Interviewer: What is the target?

Designer: It is a DUF3297 family protein from Siccirubricoccus, possibly just one domain of it.

Interviewer: The target sequence is: MSDTPPDRLSADPSSPFHDAALLERGVGIRFKGVEKNNVEEYCVSEGWVRVSVGKTRDRHGRPLTMKLQGTVEPYFRDAKGE

The starting design, a 76-residue minibinder, is: SNKLSEEEILEFLEALLEAVKETGGDDEKFYRKLRRIALRYGFSESMVERFHRIYKNSKDKQEFAQRVYDAIEASQ

In silico complex, binder last:
């Protein structure tokens, strides 16, 4: 239970912060003290999560995203019963 | 409380982005849709005017959505 995700992690395979092995473990995000789903990327030290805005897509067919500022607490879901 | 949840704000933003798409750059038509949607979500007339200014001053949908979100968070 002492294992925690890195400071910054992205679900976008083209991102330098993408790590497929870590993502396969399952990463949960608590944002402003509440569980948050559909997080595309987070940064603990800078205090933000990036989320999709509904089903809106950019010109390349990717979800339109935006940053929400606040306290971010990532955790590994495979940390036994979490 | 009367604060919008983050989920409600994101639903509102999606509705506004759909209105941008549907009105195809027609500012008068967009303003009418924006006003109707914003009032339905409980925003004041002054917030409607602020959202409209953001729309006119934003370079794209990404900036528009981000600035509207930031304005709502600052107000509540």
């Amino acid at each position: 239970m002492s294992d925690t995700p890195p400071d910054r992690l992205s679900a976008d395979p083209s991102s330098p912060f993408h790590d497929a092995a870590l993502l396969e473990r399952g990463v949960g995000i608590r944002f402003k003290g509440v569980e948050k789903n559909n997080v595309e990327e987070y940064c603990v030290s800078e205090g933000w999560v990036r989320v999709s805005v509904g089903k809106t897509r950019d010109r390349h067919g990717r979800p339109l995203t935006m940053k929400l500022q606040g306290t971010v607490e990532p955790y590994f879901r495979d940390a036994k019963g979490e | 409380s009367n604060k919008l949840s983050e989920e409600e704000i994101l639903e509102f933003l999606e509705a506004l982005l759909e209105a941008v798409k549907e009105t195809g750059g027609d500012d008068e038509k967009f303003y009418r849709k924006l006003r109707r949607i914003a009032l339905r979500y409980g925003f004041s007339e002054s917030m409607v005017e602020r959202f409209h200014r953001i729309y006119k001053n934003s370079k794209d949908k990404q900036e528009f959505a981000q600035r509207v979100y930031d304005a709502i968070e600052a107000s509540q």

Where is the site?

Designer: It spans target strands carrying Phe31, Val51 to Ser52 and Thr65 to Gln69, plus loop residues including Lys32, Val53, Thr56 and Leu64. The binder faces it with helices 1 and 4. Every structure and outcome here is computed, not measured.

Interviewer: What does K61L+Q62I do?

Designer: The pair is predicted to be harmless, leaving the baseline unchanged. On helix 4, Leu61 only grazes the target, as lysine did. Ile62 trades a hydrogen bond to target Thr65's backbone for packing against target Leu64, and binder Glu6 loses its salt bridge to target Lys36.

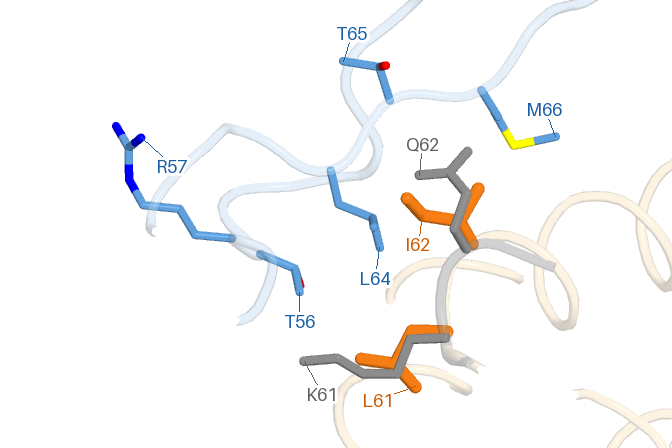
K61L+Q62I near target Thr56, Leu64 and Thr65, with old side chains gray, new ones orange and target residues blue. Dashes in these pictures mark polar contacts in a single prediction; a bond that most other predictions lack is treated as absent in the text.

Interviewer: And E14N+A65R?

Designer: Predicted affinity holds steady, and so does the baseline. The binder shifts: Asn14, on helix 1, leaves target Gly54 and Lys55 for Leu64 and Met66. Arg65, on helix 4, rests against target Met66 and hydrogen-bonds to the Lys67 backbone. Binder Gln62 and Gln66 lose their original backbone bonds, perhaps offsetting the gains.

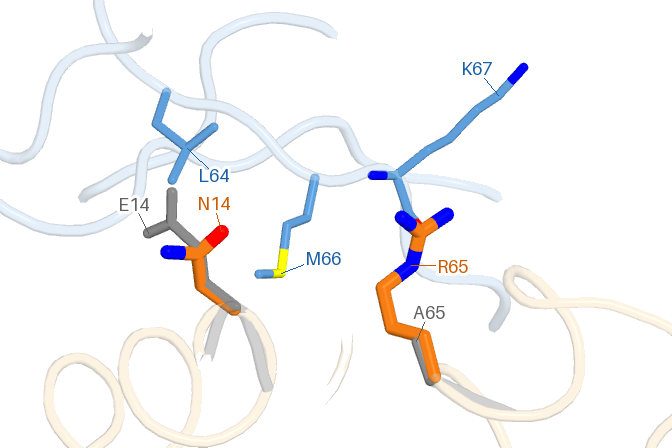
E14N+A65R near target Leu64, Met66 and Lys67, with the old binder laid onto the new pose.

Interviewer: What about Y69M?

Designer: Predicted affinity falls. Binder Tyr69, on helix 4, lies against target Met66 and Leu68, while the methionine variant has no reliably placed complex. A flexible chain may be a poor substitute for that broad ring.

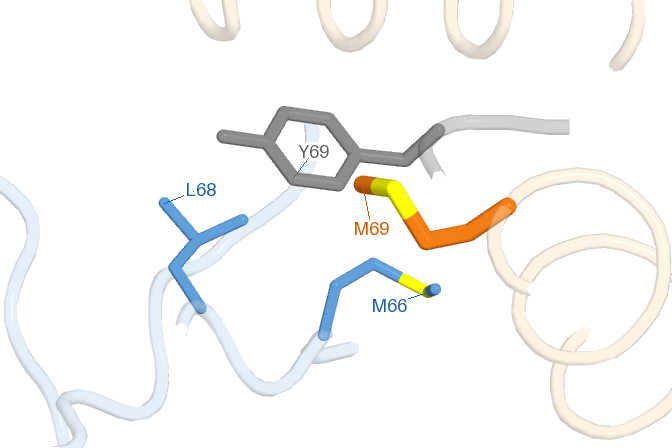
Y69M with target Met66 and Leu68.

Interviewer: How does E6M+E14A fare?

Designer: It comes out ahead in the prediction and becomes the baseline. Met6, on helix 1, replaces the salt bridge with packing against target Phe31, Lys36 and Leu68. Ala14 gives up glutamate's hydrogen bond to the target Lys55 backbone, and binder Leu17 slips off target Thr56. Added hydrophobic contact may help, but neither substitution is isolated.

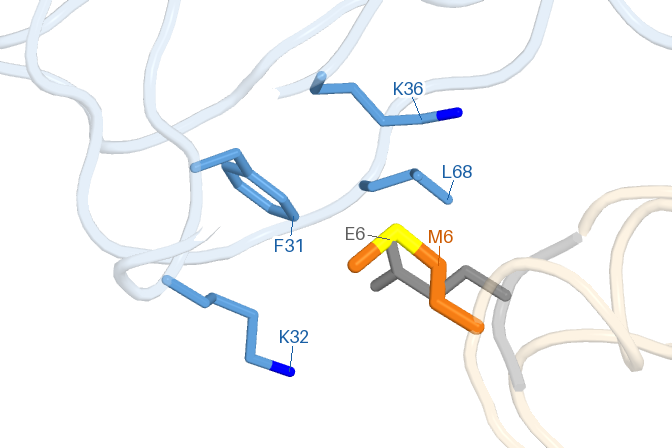
E6M with target Phe31, Lys32, Lys36 and Leu68.

Interviewer: And K61L alone?

Designer: Predicted affinity increases, so Leu61 is kept. Like lysine, it just brushes target Thr56 and Leu64, but binder Leu17 regains its packing on Thr56. The benefit may be indirect, and it was not apparent alongside Q62I on the earlier baseline.

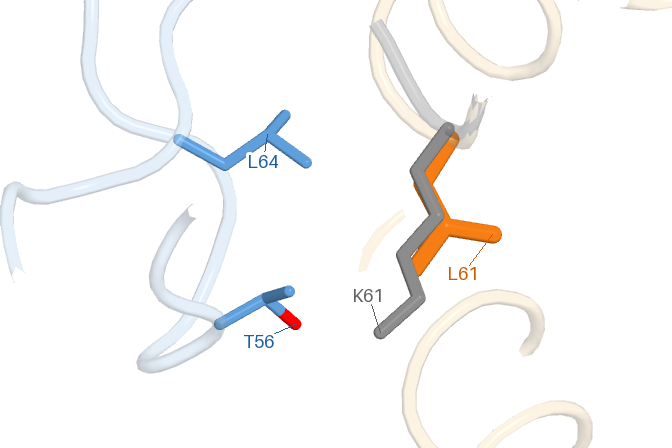
K61L with target Thr56 and Leu64.

Interviewer: What happens with E7D+L13A?

Designer: It is predicted to be tolerated, without displacing the baseline. Both sit on helix 1. Asp7 preserves glutamate's salt bridge to target Lys36. Ala13 loses leucine's packing on target Met66, but binder Leu10 now meets that residue, possibly compensating.

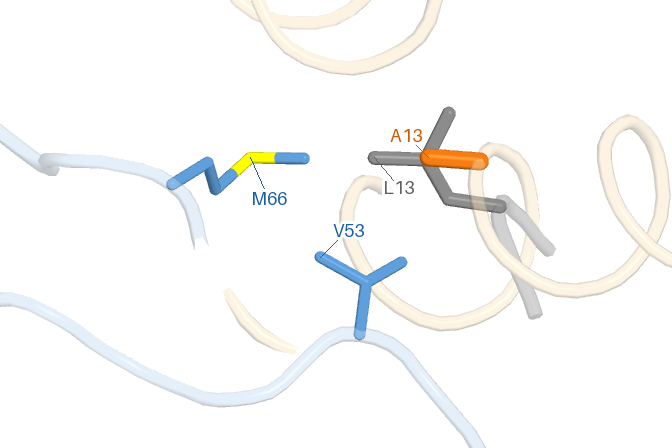
L13A with target Val53 and Met66.

Interviewer: What about K29R+Y69H?

Designer: That variant comes out behind in the prediction. Position 29, on helix 2, has no lasting target contact with either side chain. His69 still lies against target Met66 and Leu68. Its smaller, more polar ring may suit them less, though the substitutions cannot be separated.

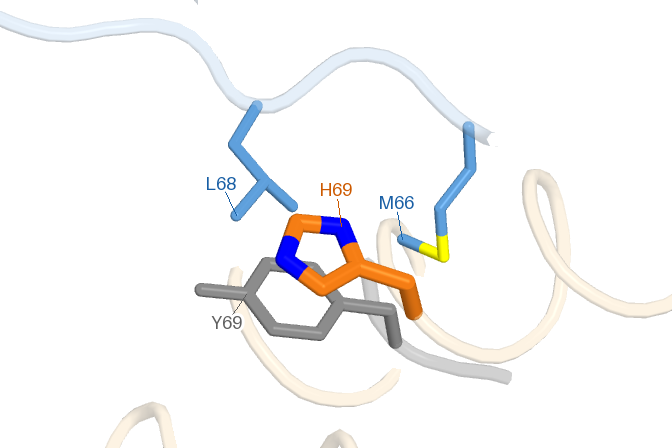
Y69H with target Met66 and Leu68.

Interviewer: What does A65V do?

Designer: It is predicted to be harmful. Valine packs against target Met66, which alanine only skimmed, while binder Gln66 loses its own packing there. One contact may simply displace another on this baseline.

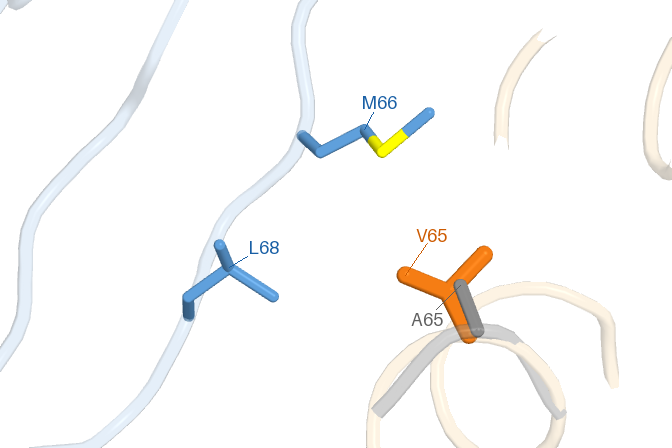
A65V with target Met66 and Leu68, the old binder laid onto the new pose.

Interviewer: And M6D+L13A+A65V?

Designer: Predicted affinity rises, and all three enter the baseline. Asp6 forms a salt bridge with target Lys32 and retains methionine's contact with Leu68. Ala13 and Val65 touch the target only lightly. Binder Leu10 gains packing on target Met66, binder Gln66 moves from Met66 to Lys67, and binder Tyr69 hydrogen-bonds to target Gln69's backbone.

Since A65V alone lowered predicted affinity, context evidently matters. Shrinking position 13 might make room for valine, but no single substitution can take the credit.

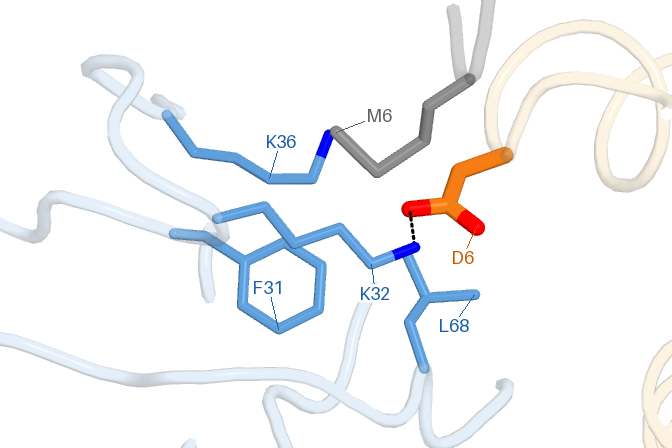
M6D with target Phe31, Lys32, Lys36 and Leu68.

Interviewer: How does A14I+Y69F do?

Designer: Predicted affinity decreases. Ile14 packs against target Val53 and Gly54 more than alanine did, while binder Leu10 leaves target Val51. Phe69 keeps the ring contacts with target Met66 and Leu68 but, lacking a hydroxyl, loses the bond to target Gln69. That loss is a plausible cause, though isoleucine could contribute.

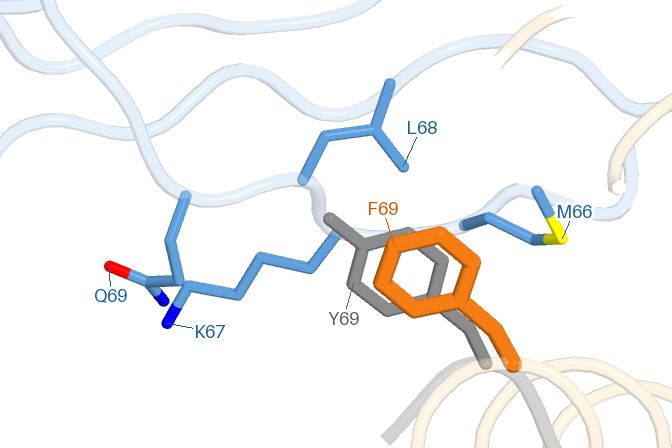
Y69F with target Met66, Lys67, Leu68 and Gln69.

Interviewer: What about L10V+E73V?

Designer: The pair is predicted to be advantageous and is carried forward. Leu10 packed against target Val51 and Met66, whereas Val10 lightly skims those and nearby residues. On helix 4, Val73 grazes target Gln69, where glutamate had no stable contact on this baseline. These faint contacts do not explain the gain.

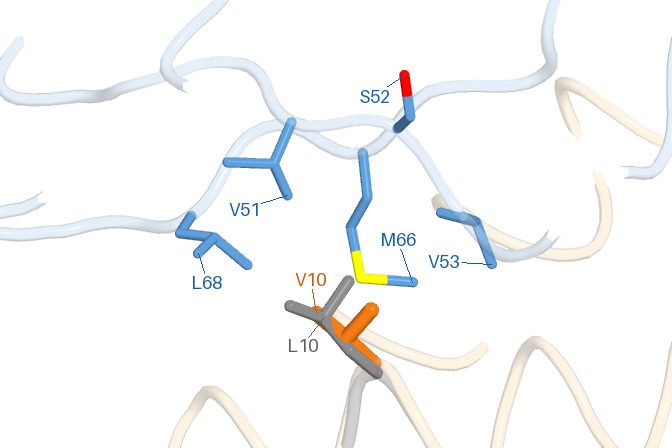
L10V with target Val51, Ser52, Val53, Met66 and Leu68.

Interviewer: And D6Y+A13M+D70S?

Designer: Predicted affinity falls sharply. No dependable pose emerges, so the new contacts are unknown. Tyrosine cannot reproduce binder Asp6's salt bridge to target Lys32, and methionine adds bulk near target Val53 and Met66. Binder Asp70, on helix 4, only brushed target Gln69. Any of the three could contribute.

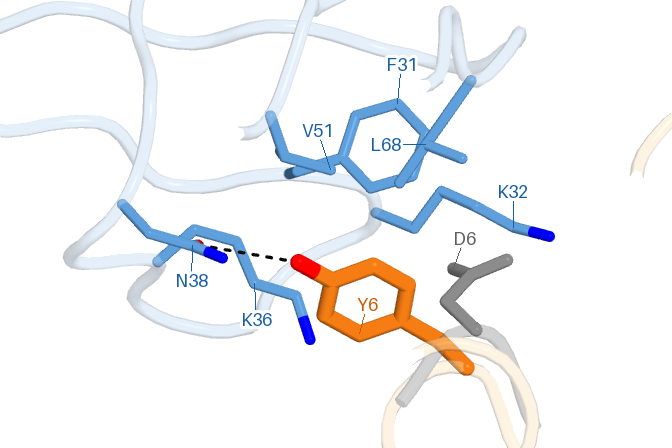
D6Y with target Phe31, Lys32, Lys36 and Leu68.

Interviewer: What does E7Y do?

Designer: It is predicted to be damaging. Neither glutamate nor tyrosine holds a steady target contact here, so the contacts offer no explanation. Losing a negative charge near the target's lysines is one possibility.

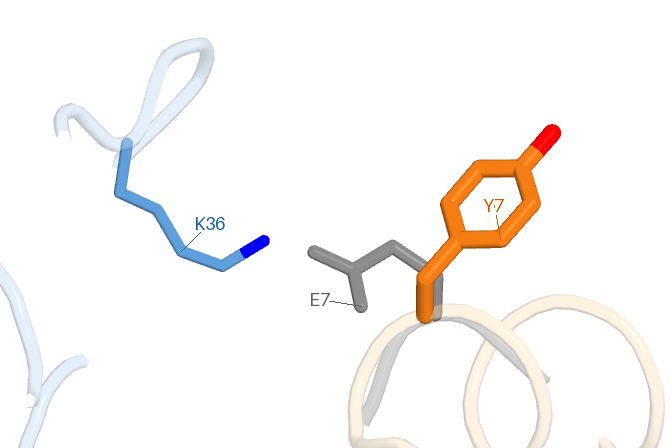
E7Y with target Lys36.

Interviewer: How about A13I+L61I?

Designer: It comes out far behind in the prediction. Both isoleucines turn light touches into packing, Ile13 against target Val53 and Met66, and Ile61 against target Leu64. More contact need not mean a better fit: these side chains branch near the backbone and may sit awkwardly in their helices.

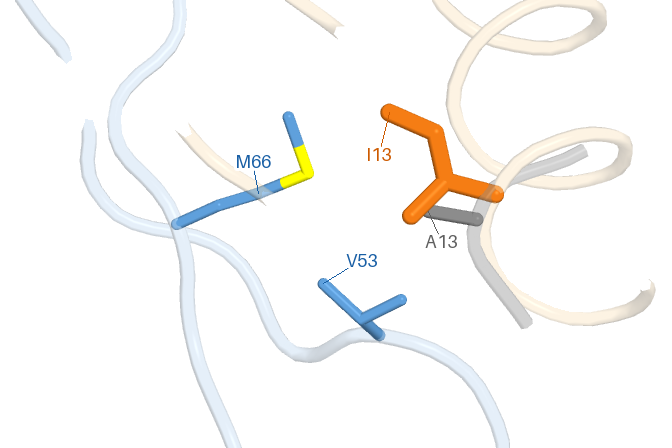
A13I with target Val53 and Met66.

Interviewer: And E7I+Y69V?

Designer: Predicted affinity decreases greatly. Ile7, like glutamate, has no lasting target contact. Val69 reaches only target Met66, losing tyrosine's packing on Leu68 and Gln69 and the backbone hydrogen bond. Valine is probably too short, although the lost charge at position 7 may also matter.

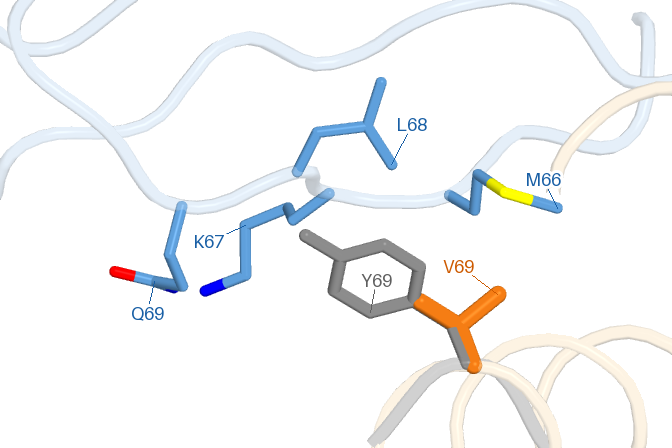
Y69V with target Met66, Lys67, Leu68 and Gln69.

Interviewer: What happens with D6L+L17Q+E18R?

Designer: These helix 1 substitutions are predicted to be very harmful together. Leu6 meets target Phe31 but gives up the Lys32 salt bridge and Leu68 contact. Polar Gln17 keeps target Leu64 while losing Val53 and Thr56. Arg18 loses glutamate's faint touch on Thr56, and binder Tyr69 loses its backbone bond. Packing gained elsewhere apparently cannot compensate.

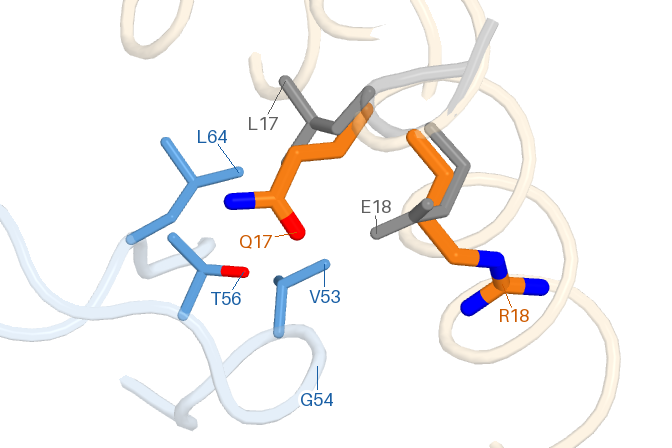
L17Q+E18R with target Val53, Gly54, Thr56 and Leu64.

Interviewer: Which design is best overall?

Designer: The baseline reached with L10V+E73V. Relative to the start it carries E6D+L10V+L13A+E14A+K61L+A65V+E73V, and it comes out far ahead in the prediction, with a confidently modelled interface.

Its sequence is: SNKLSDEEIVEFAAALLEAVKETGGDDEKFYRKLRRIALRYGFSESMVERFHRIYKNSKDLQEFVQRVYDAIVASQ

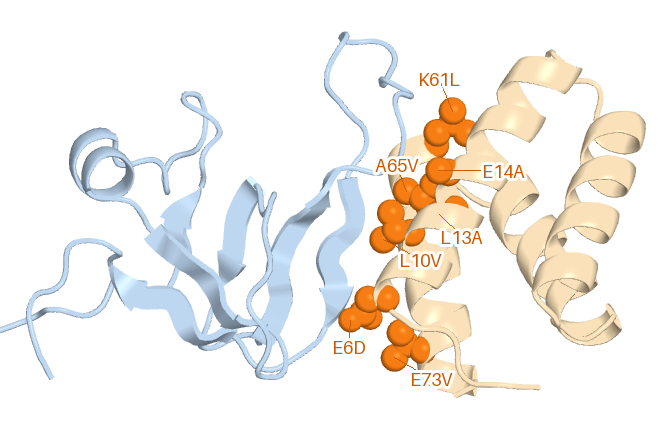
The whole final complex, with the target pale blue, the binder pale orange and side chains that differ from the start as orange spheres.

Interviewer: So what does this target want from a binder?

Designer: The predictions favor tyrosine at binder position 69, with its ring against target Met66 and Leu68 and a hydrogen bond to the Gln69 backbone. Binder Gln62 and Gln66 add bonds to the backbone of target Thr65 and Lys67, along that same strand.

On helix 1, they favor hydrophobic Leu17 against target Val53, Thr56 and Leu64, and Asp6 pairing with target Lys32, although methionine also features in an improved variant. Small side chains at binder positions 10, 13 and 14 accompany the gains, always in combinations. Leucine suits position 61, while valine at 65 depends on its context.

The predictions argue against replacing binder Tyr69 or putting a hydrophobic residue in place of binder Glu7. Variants that enlarge binder Ala13 again or make position 17 polar also fare poorly, though other substitutions may share the blame.